A single lysine, projecting from a helix of the target, meets the starting nanobody in several ways at once: through a salt bridge, a backbone hydrogen bond and contact with a tryptophan. The target is the lactose/cellobiose-specific IIB subunit of a bacterial phosphotransferase system (PTS). All structures and outcomes here are computed predictions, not measurements.

Target sequence: MIKILLACNAGMSTSLLVNKMKKVAAEHKLEADIKAVPEIQAPSHFNDINILLLGPQIKFLENKMIELADGRFPVVTINTQKYGMMDGLGVLKDAILAIKEFKKANAQ

Starting nanobody: EVQLVESGGGLVQAGGSLRLFCAASGFTFSSYLMAWLRQAPGKRREWVADISPAGFPLYADSVKDRFTISRDNAKNTVSLQMNSLKPEDTAIYFCARSKPEIPFGLAVDDEDFDYWGQGTQVTVSS

The predicted pose of the binder on its target:
Amino acid sequence: MIKILLACNAGMSTSLLVNKMKKVAAEHKLEADIKAVPEIQAPSHFNDINILLLGPQIKFLENKMIELADGRFPVVTINTQKYGMMDGLGVLKDAILAIKEFKKANAQ
Amino acid sequence: EVQLVESGGGLVQAGGSLRLFCAASGFTFSSYLMAWLRQAPGKRREWVADISPAGFPLYADSVKDRFTISRDNAKNTVSLQMNSLKPEDTAIYFCARSKPEIPFGLAVDDEDFDYWGQGTQVTVSS
């Protein structure tokens, strides 16, 4: 099961985007666990995820989140247009490709 | 016995097209993620594209928008349509089956696949 965590700005919701991503995963029978939390709660999940996606509004936290991830998983900021369009398919594809690339870069 | 047999390779000029096929037998084909990988001369084998049991395709950046993977679960086949071919696409192309314990989307390295075809040569001349 692929575990995808989305982090958003406090007081903002990514629940619609998450629901669209879950719908795409279900339609294609992809086993994915997709959650969204406020950015302050994100580090408490870092032992149990394959990727952290950042909402565009908190892109400035990317380097900090990469440091906190400590090489365990990729940290990627969601494309602003895909976020605004609620493009669940595009965001899900981007997430899976980022996980593959991270795994490839760490394989020897 | 699991078998994967590739076909459709050949020599083509840059800008041309080829369609690869992989015929699968000996397992419940519709339950497995299937992939194409390629090995260029002197290089390690690299993941090119894969397709989930339900038909969800993913592509390496180097082939995105030029290659199309598809599957026919009734015929137990996977195909790879390759358009706008470049000399750097020259490689032996392998059909592979993902190990069942590897989560969908995480299969990318050789050890993530348990069965391989013999490979089919694609040569793109400039």

Numbering is sequential along each chain and follows no antibody scheme. The lysine is target Lys100, held by the binder's Asp50, Ala107 backbone and framework Trp47. Nearby, binder Phe56 and Leu58 in CDR2 cover a largely nonpolar patch, while CDR3 reaches target Ile2, Ile99 and Lys103. Every replacement is made in the template, the best binder so far.

The first design, p.Phe56Val, underperforms the starting template in silico. The phenylalanine lies against target His28, Leu30, Leu89 and Lys93, whereas valine keeps only His28, and binder Leu58 also loses target Leu97. Valine seems too short to span this patch.

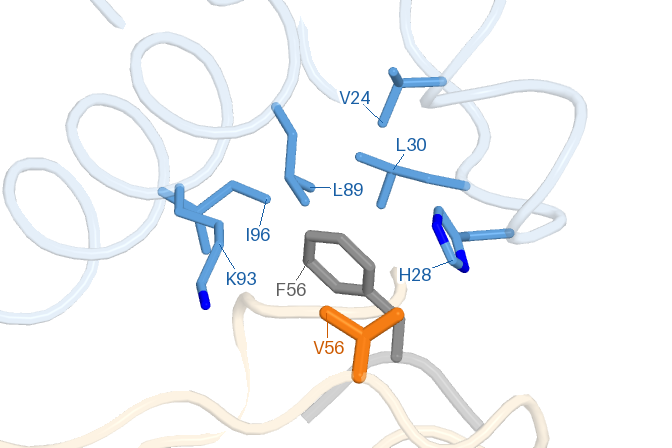
Binder p.Phe56Val, with the old side chain gray, the new one orange, and target residues including His28, Leu30, Leu89 and Lys93 blue. Only one of the repeated predictions is pictured each time, with dashes for its possible hydrogen bonds; the text goes by what most predictions agree on, which may be fewer bonds.

With p.Ser52Gly, also in CDR2, predicted binding is essentially unchanged. Serine only grazes target His28 and Leu30, and glycine makes no lasting contact, so there is apparently little to lose. The template keeps serine.

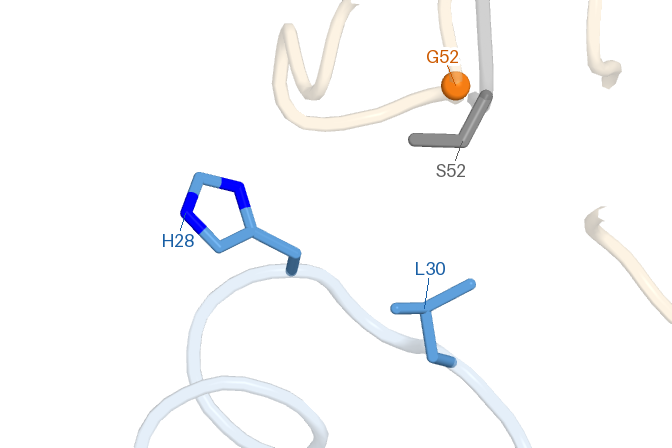
Binder p.Ser52Gly beside target His28 and Leu30.

The replacement p.Phe56Asn is predicted to be strongly deleterious. The binder can no longer be placed reliably on the target. A small polar amide is probably a poor substitute for a ring that covers leucines.

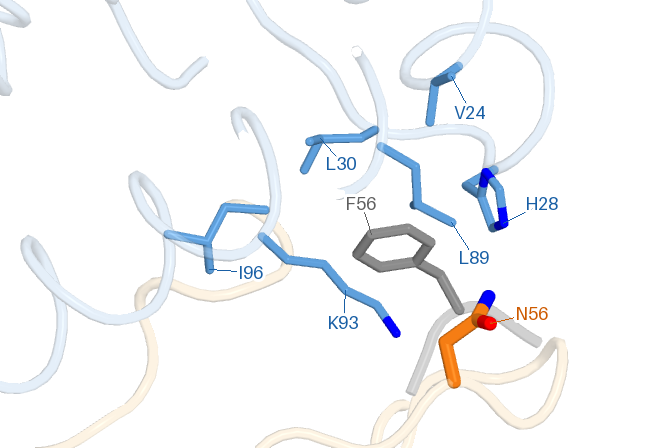
Binder p.Phe56Asn with target His28, Leu30, Leu89 and Lys93.

In CDR3, p.Gly105Leu improves predicted binding. Where glycine hardly meets the surface, leucine rests on target Ile2, Leu30 and Ile96, and its backbone hydrogen-bonds to Lys100. Binder Glu46 gains a salt bridge to target Lys104. Burying nonpolar surface plausibly outweighs some packing lost elsewhere, and this design becomes the template.

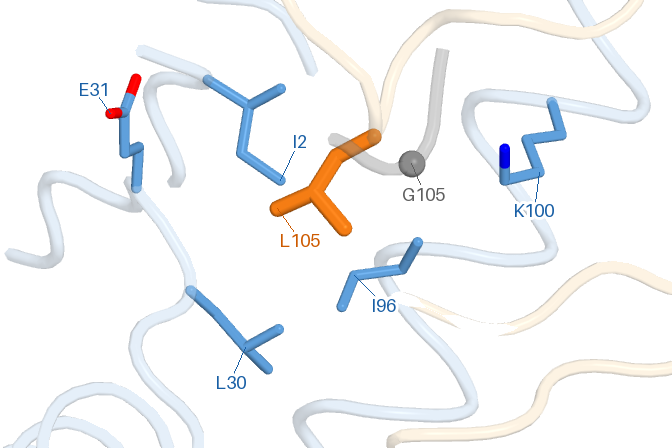
Binder p.Gly105Leu with target Ile2, Leu30, Ile96 and Lys100.

Combining p.Leu105Glu with p.Asp112Gln in CDR3 sharply reduces predicted binding. No dependable pose emerges. One replacement brings charge to a hydrophobic patch and the other removes a salt bridge to target Lys103; their shares of the loss cannot be separated.

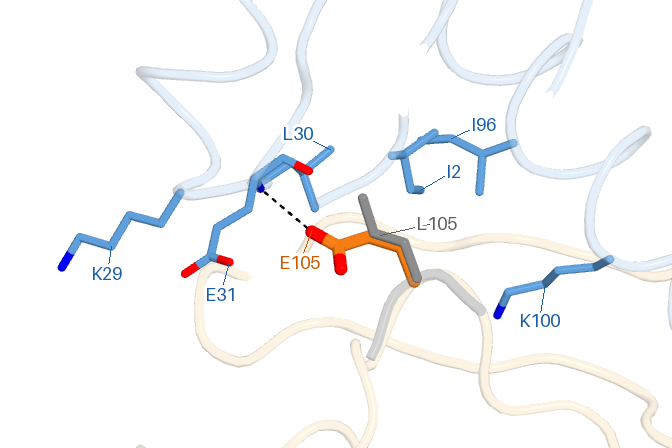
Binder p.Leu105Glu with target Ile2, Leu30, Ile96 and Lys100.

A design carrying p.Phe56Asn and, in CDR3, p.Ala107Glu underperforms by a wide margin in silico. Its placement is uncertain, leaving unknown the fate of the backbone bond from binder position 107 to target Lys100. Asparagine alone has a similar effect in the earlier template, so the glutamate cannot be judged.

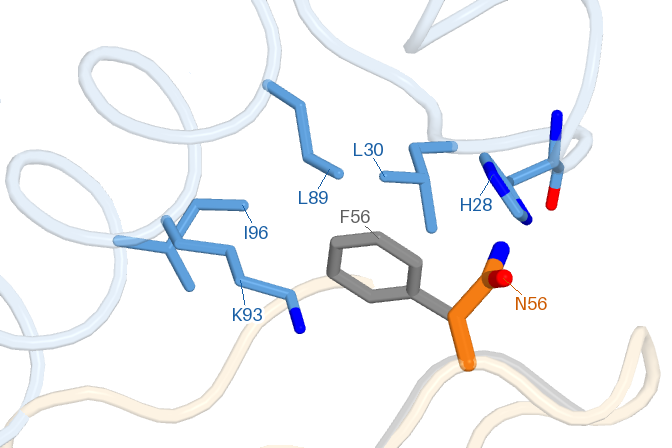
Binder p.Phe56Asn, superimposed on the earlier design's pose, with target His28, Leu30 and Leu89.

Next, p.Leu105Phe is predicted to be beneficial. The ring keeps target Ile2 and exchanges Leu30 and Ile96 for Met1, Asn50 and Ile99. The backbone bond to target Lys100 passes to binder Phe104, binder Leu106 shifts from target Ile2 to Lys103, and the salt bridge from binder Glu46 disappears. A broad aromatic face may better fit the surface by the target's amino terminus. Phe105 joins the template.

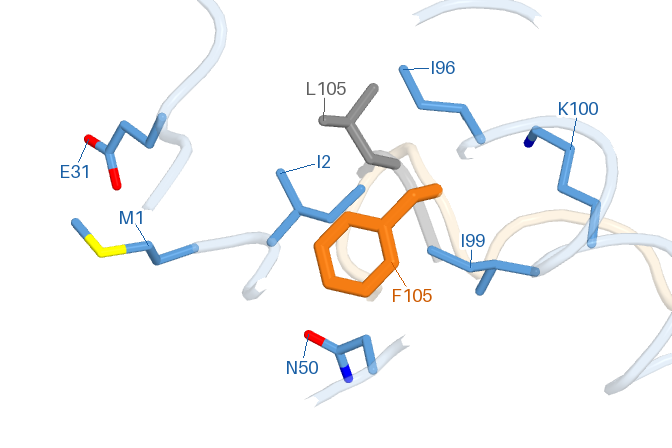
Binder p.Leu105Phe with target Met1, Ile2, Asn50 and Ile99.

Predicted binding is reduced by p.Asp109Asn, further along CDR3. Aspartate merely brushes target Lys103, Lys104 and Ala107, while asparagine bonds to the Lys103 backbone and contacts that alanine. However, binder Phe105 slips from target Met1 and Ile99 toward Leu30 and Ile96. This shift, or the loss of negative charge near lysines, may outweigh the new bond.

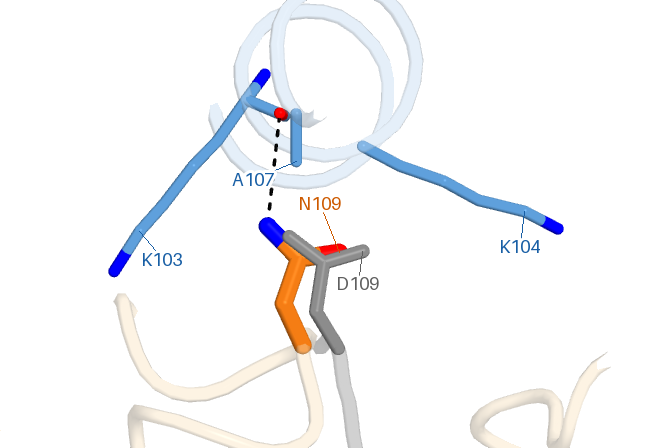
Binder p.Asp109Asn beside target Lys103, Lys104 and Ala107.

Back in CDR2, p.Leu58Ser greatly reduces predicted binding. Leucine lies across target Lys93, Ile96 and Lys100, but serine scarcely reaches the latter two, and binder Phe105 again leaves target Met1 and Ile99. Lysines have long hydrocarbon stems, so this stretch of helix probably suits a nonpolar partner despite its charge.

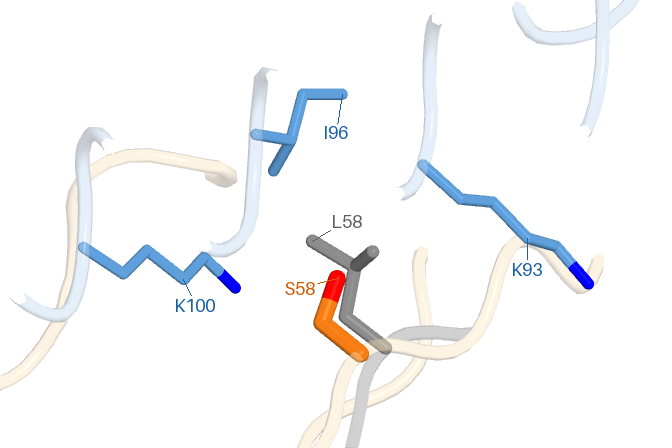
Binder p.Leu58Ser with target Lys93, Ile96 and Lys100.

The CDR3 pair p.Phe105Ile and p.Val108Ile underperforms in silico. Binder Ile105 touches target Ile2, Ile96 and Ile99 but misses Met1 and Asn50, while binder Ile108 trades target Lys103 for Glu101. Binder Phe104 also loses target Leu30. A new salt bridge from binder Asp109 to target Lys103 apparently does not compensate, and either replacement could be responsible.

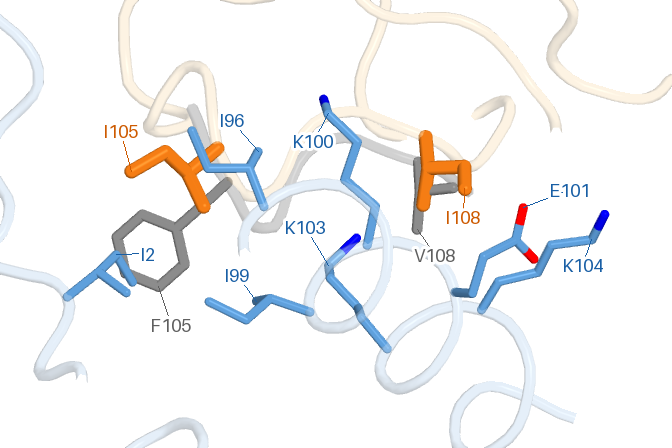
Binder p.Phe105Ile and p.Val108Ile with target Ile2, Ile99, Glu101 and Lys103.

The CDR2 pair p.Ser52Gln and p.Ala54Tyr outperforms the template in silico. Glutamine reaches target Leu30, where serine has no stable contact, and tyrosine leans on target His28 and Lys29, where alanine only skims His28. The longer side chains seem to extend the interface, although neither can be credited alone. Both are carried forward.

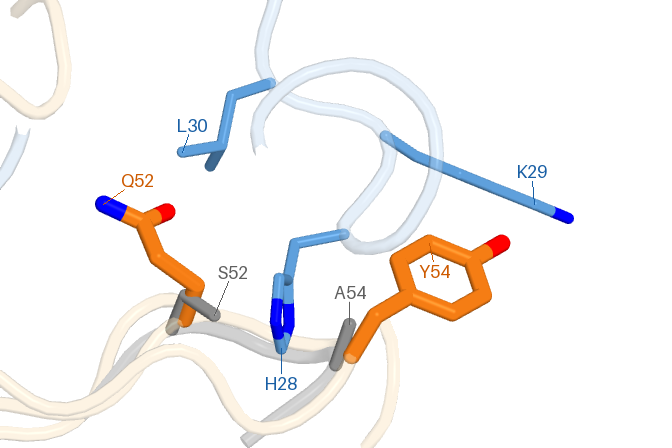
Binder p.Ser52Gln and p.Ala54Tyr beside target His28, Lys29 and Leu30.

On its own, p.Phe105Glu is predicted to be deleterious. Glutamate contacts target Ile2 and Ile96 but gives up Met1, Asn50 and Ile99, and binder Leu106 stops packing against target Lys103. The cost of stripping water from a carboxylate among isoleucines likely adds to the loss of the ring.

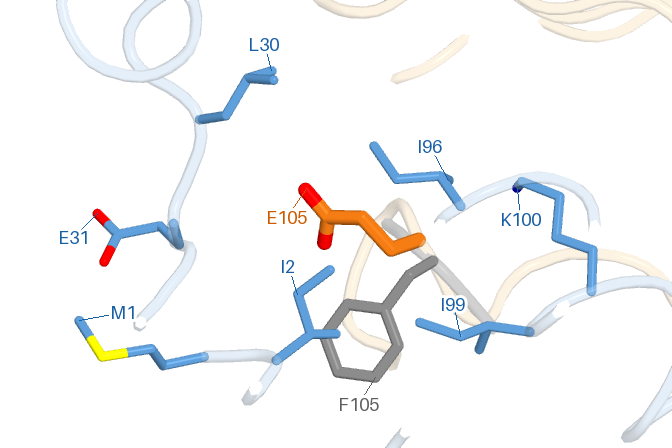
Binder p.Phe105Glu with target Met1, Ile2, Ile96 and Ile99.

With p.Leu58Tyr, predicted binding is severely reduced. Tyrosine meets the same target residues as leucine (Lys93, Ile96, Leu97 and Lys100), so its own contacts do not explain the result. Binder Phe56 loses target Leu30 and Ile96, binder Phe105 loses target Asn50, and new framework contacts appear. The bulkier ring may make the nanobody sit differently.

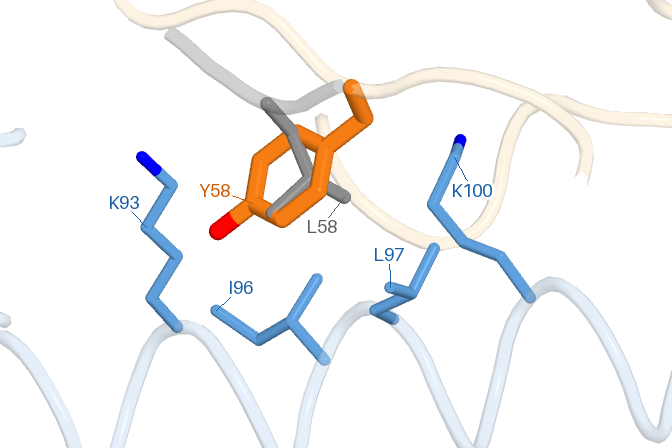
Binder p.Leu58Tyr with target Lys93, Ile96, Leu97 and Lys100.

The design bearing p.Asp109Leu outperforms the template in silico and takes its place. Leucine settles against target Lys103, Lys104 and Ala107, which aspartate only brushes. The lysine stems and alanine methyl group appear to offer a nonpolar ledge worth more than a loose charge attraction.

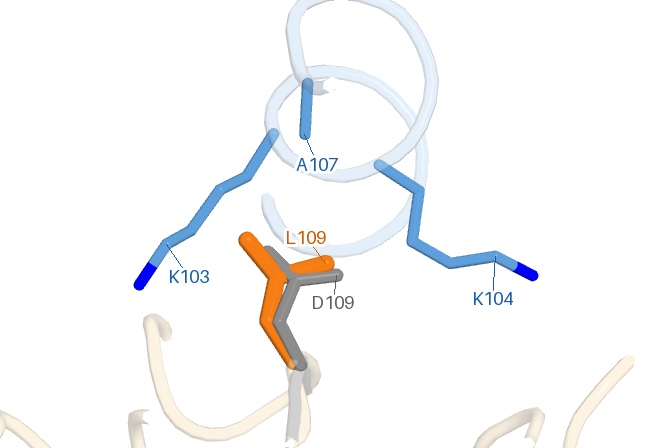
Binder p.Asp109Leu beside target Lys103, Lys104 and Ala107.

The reversion p.Tyr54Ala is predicted to be roughly neutral. It removes packing against target His28 and Lys29 and a backbone bond to His28, and binder Phe56 loses target Leu92. These contacts seem dispensable here, hinting that binder Gln52 matters more in the earlier pair. The template retains Tyr54.

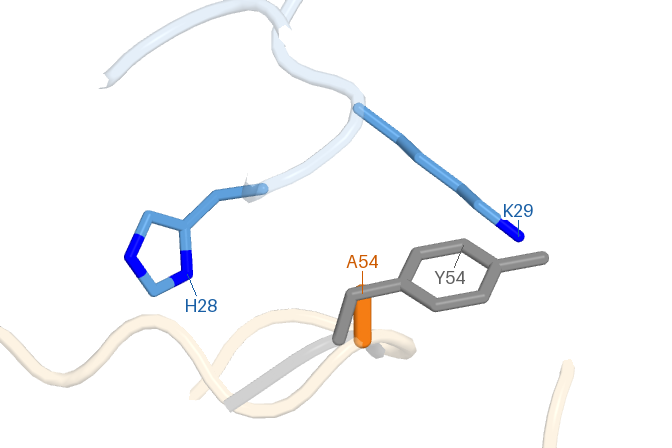
Binder p.Tyr54Ala beside target His28 and Lys29.

Together, p.Gly55Asp in CDR2 and p.Leu109Phe are predicted to be highly deleterious. Local contacts hardly change: position 55 still grazes target His28, and position 109 keeps its partners. Binder Phe104, however, lifts off target Ile2, Leu30 and Ile96. Lost glycine flexibility or the added bulk might distort the loops, but the cause is unresolved.

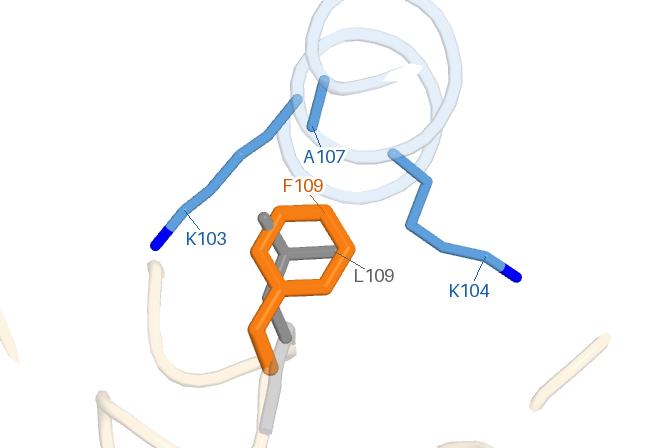
Binder p.Leu109Phe beside target Lys103, Lys104 and Ala107.

The replacement p.Tyr54Leu reduces predicted binding. Leucine still touches target His28 and Lys29 but lacks the backbone bond. Since alanine forgoes that bond without penalty, a likelier cause is that binder Phe104 again loses target Ile2, Leu30 and Ile96.

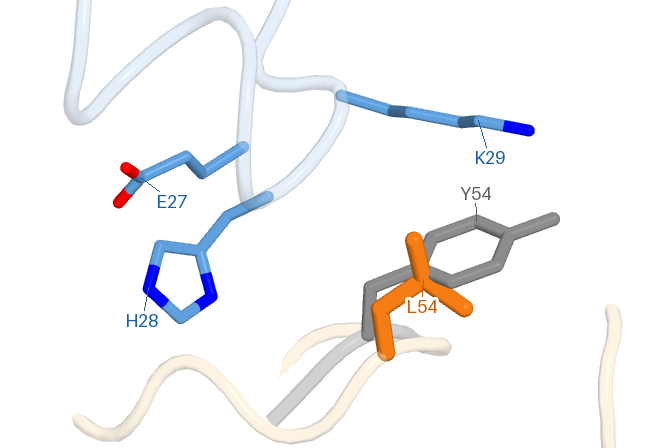
Binder p.Tyr54Leu beside target Glu27, His28 and Lys29.

A design with p.Leu58Lys underperforms drastically in silico. Leucine's contacts with target Lys93, Ile96, Leu97 and Lys100 give way to a complex with no reliable arrangement. A positive charge near those lysines would probably be repelled, and would be costly to bury.

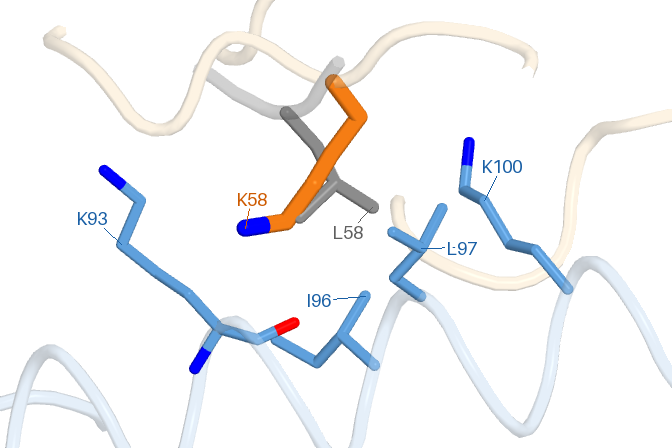
Binder p.Leu58Lys with target Lys93, Ile96, Leu97 and Lys100.

The best design overall carries p.Ser52Gln, p.Ala54Tyr, p.Gly105Phe and p.Asp109Leu. Its predicted binding is greatly improved over the start, and its interface is modelled with confidence, although binder Lys64 lies near the like charge of target Lys82.

Final sequence: EVQLVESGGGLVQAGGSLRLFCAASGFTFSSYLMAWLRQAPGKRREWVADIQPYGFPLYADSVKDRFTISRDNAKNTVSLQMNSLKPEDTAIYFCARSKPEIPFFLAVLDEDFDYWGQGTQVTVSS

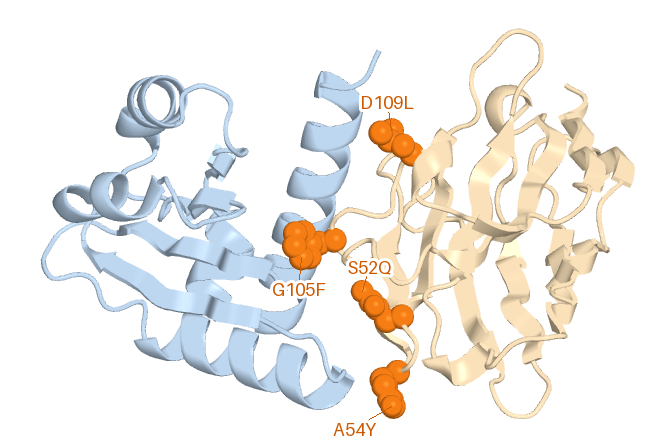
The final complex, with the target pale blue, the binder pale orange and side chains that differ from the start as orange spheres.

Against this target, the predictions favor well-fitted nonpolar side chains around a few polar anchors. In the binder's CDR2, they favor phenylalanine at 56, over target Leu30 and Leu89, and leucine at 58, against the helix bearing target Ile96. In CDR3, they favor phenylalanine at 105, by target Met1, Ile2 and Ile99, and leucine at 109, along target Lys103 and Lys104. Binder Gln52 may help, while position 54 accepts tyrosine or alanine. The best design also keeps CDR3 backbone bonds to target Lys100 and Lys103, and salt bridges to them from binder Asp50 and Asp112, though neither bridge is tested alone.

The predictions disfavor small or polar residues at binder position 56, serine, tyrosine or lysine at 58, glutamate at 105, asparagine at 109 and leucine at 54, along with changes that draw binder Phe104 off its hydrophobic patch.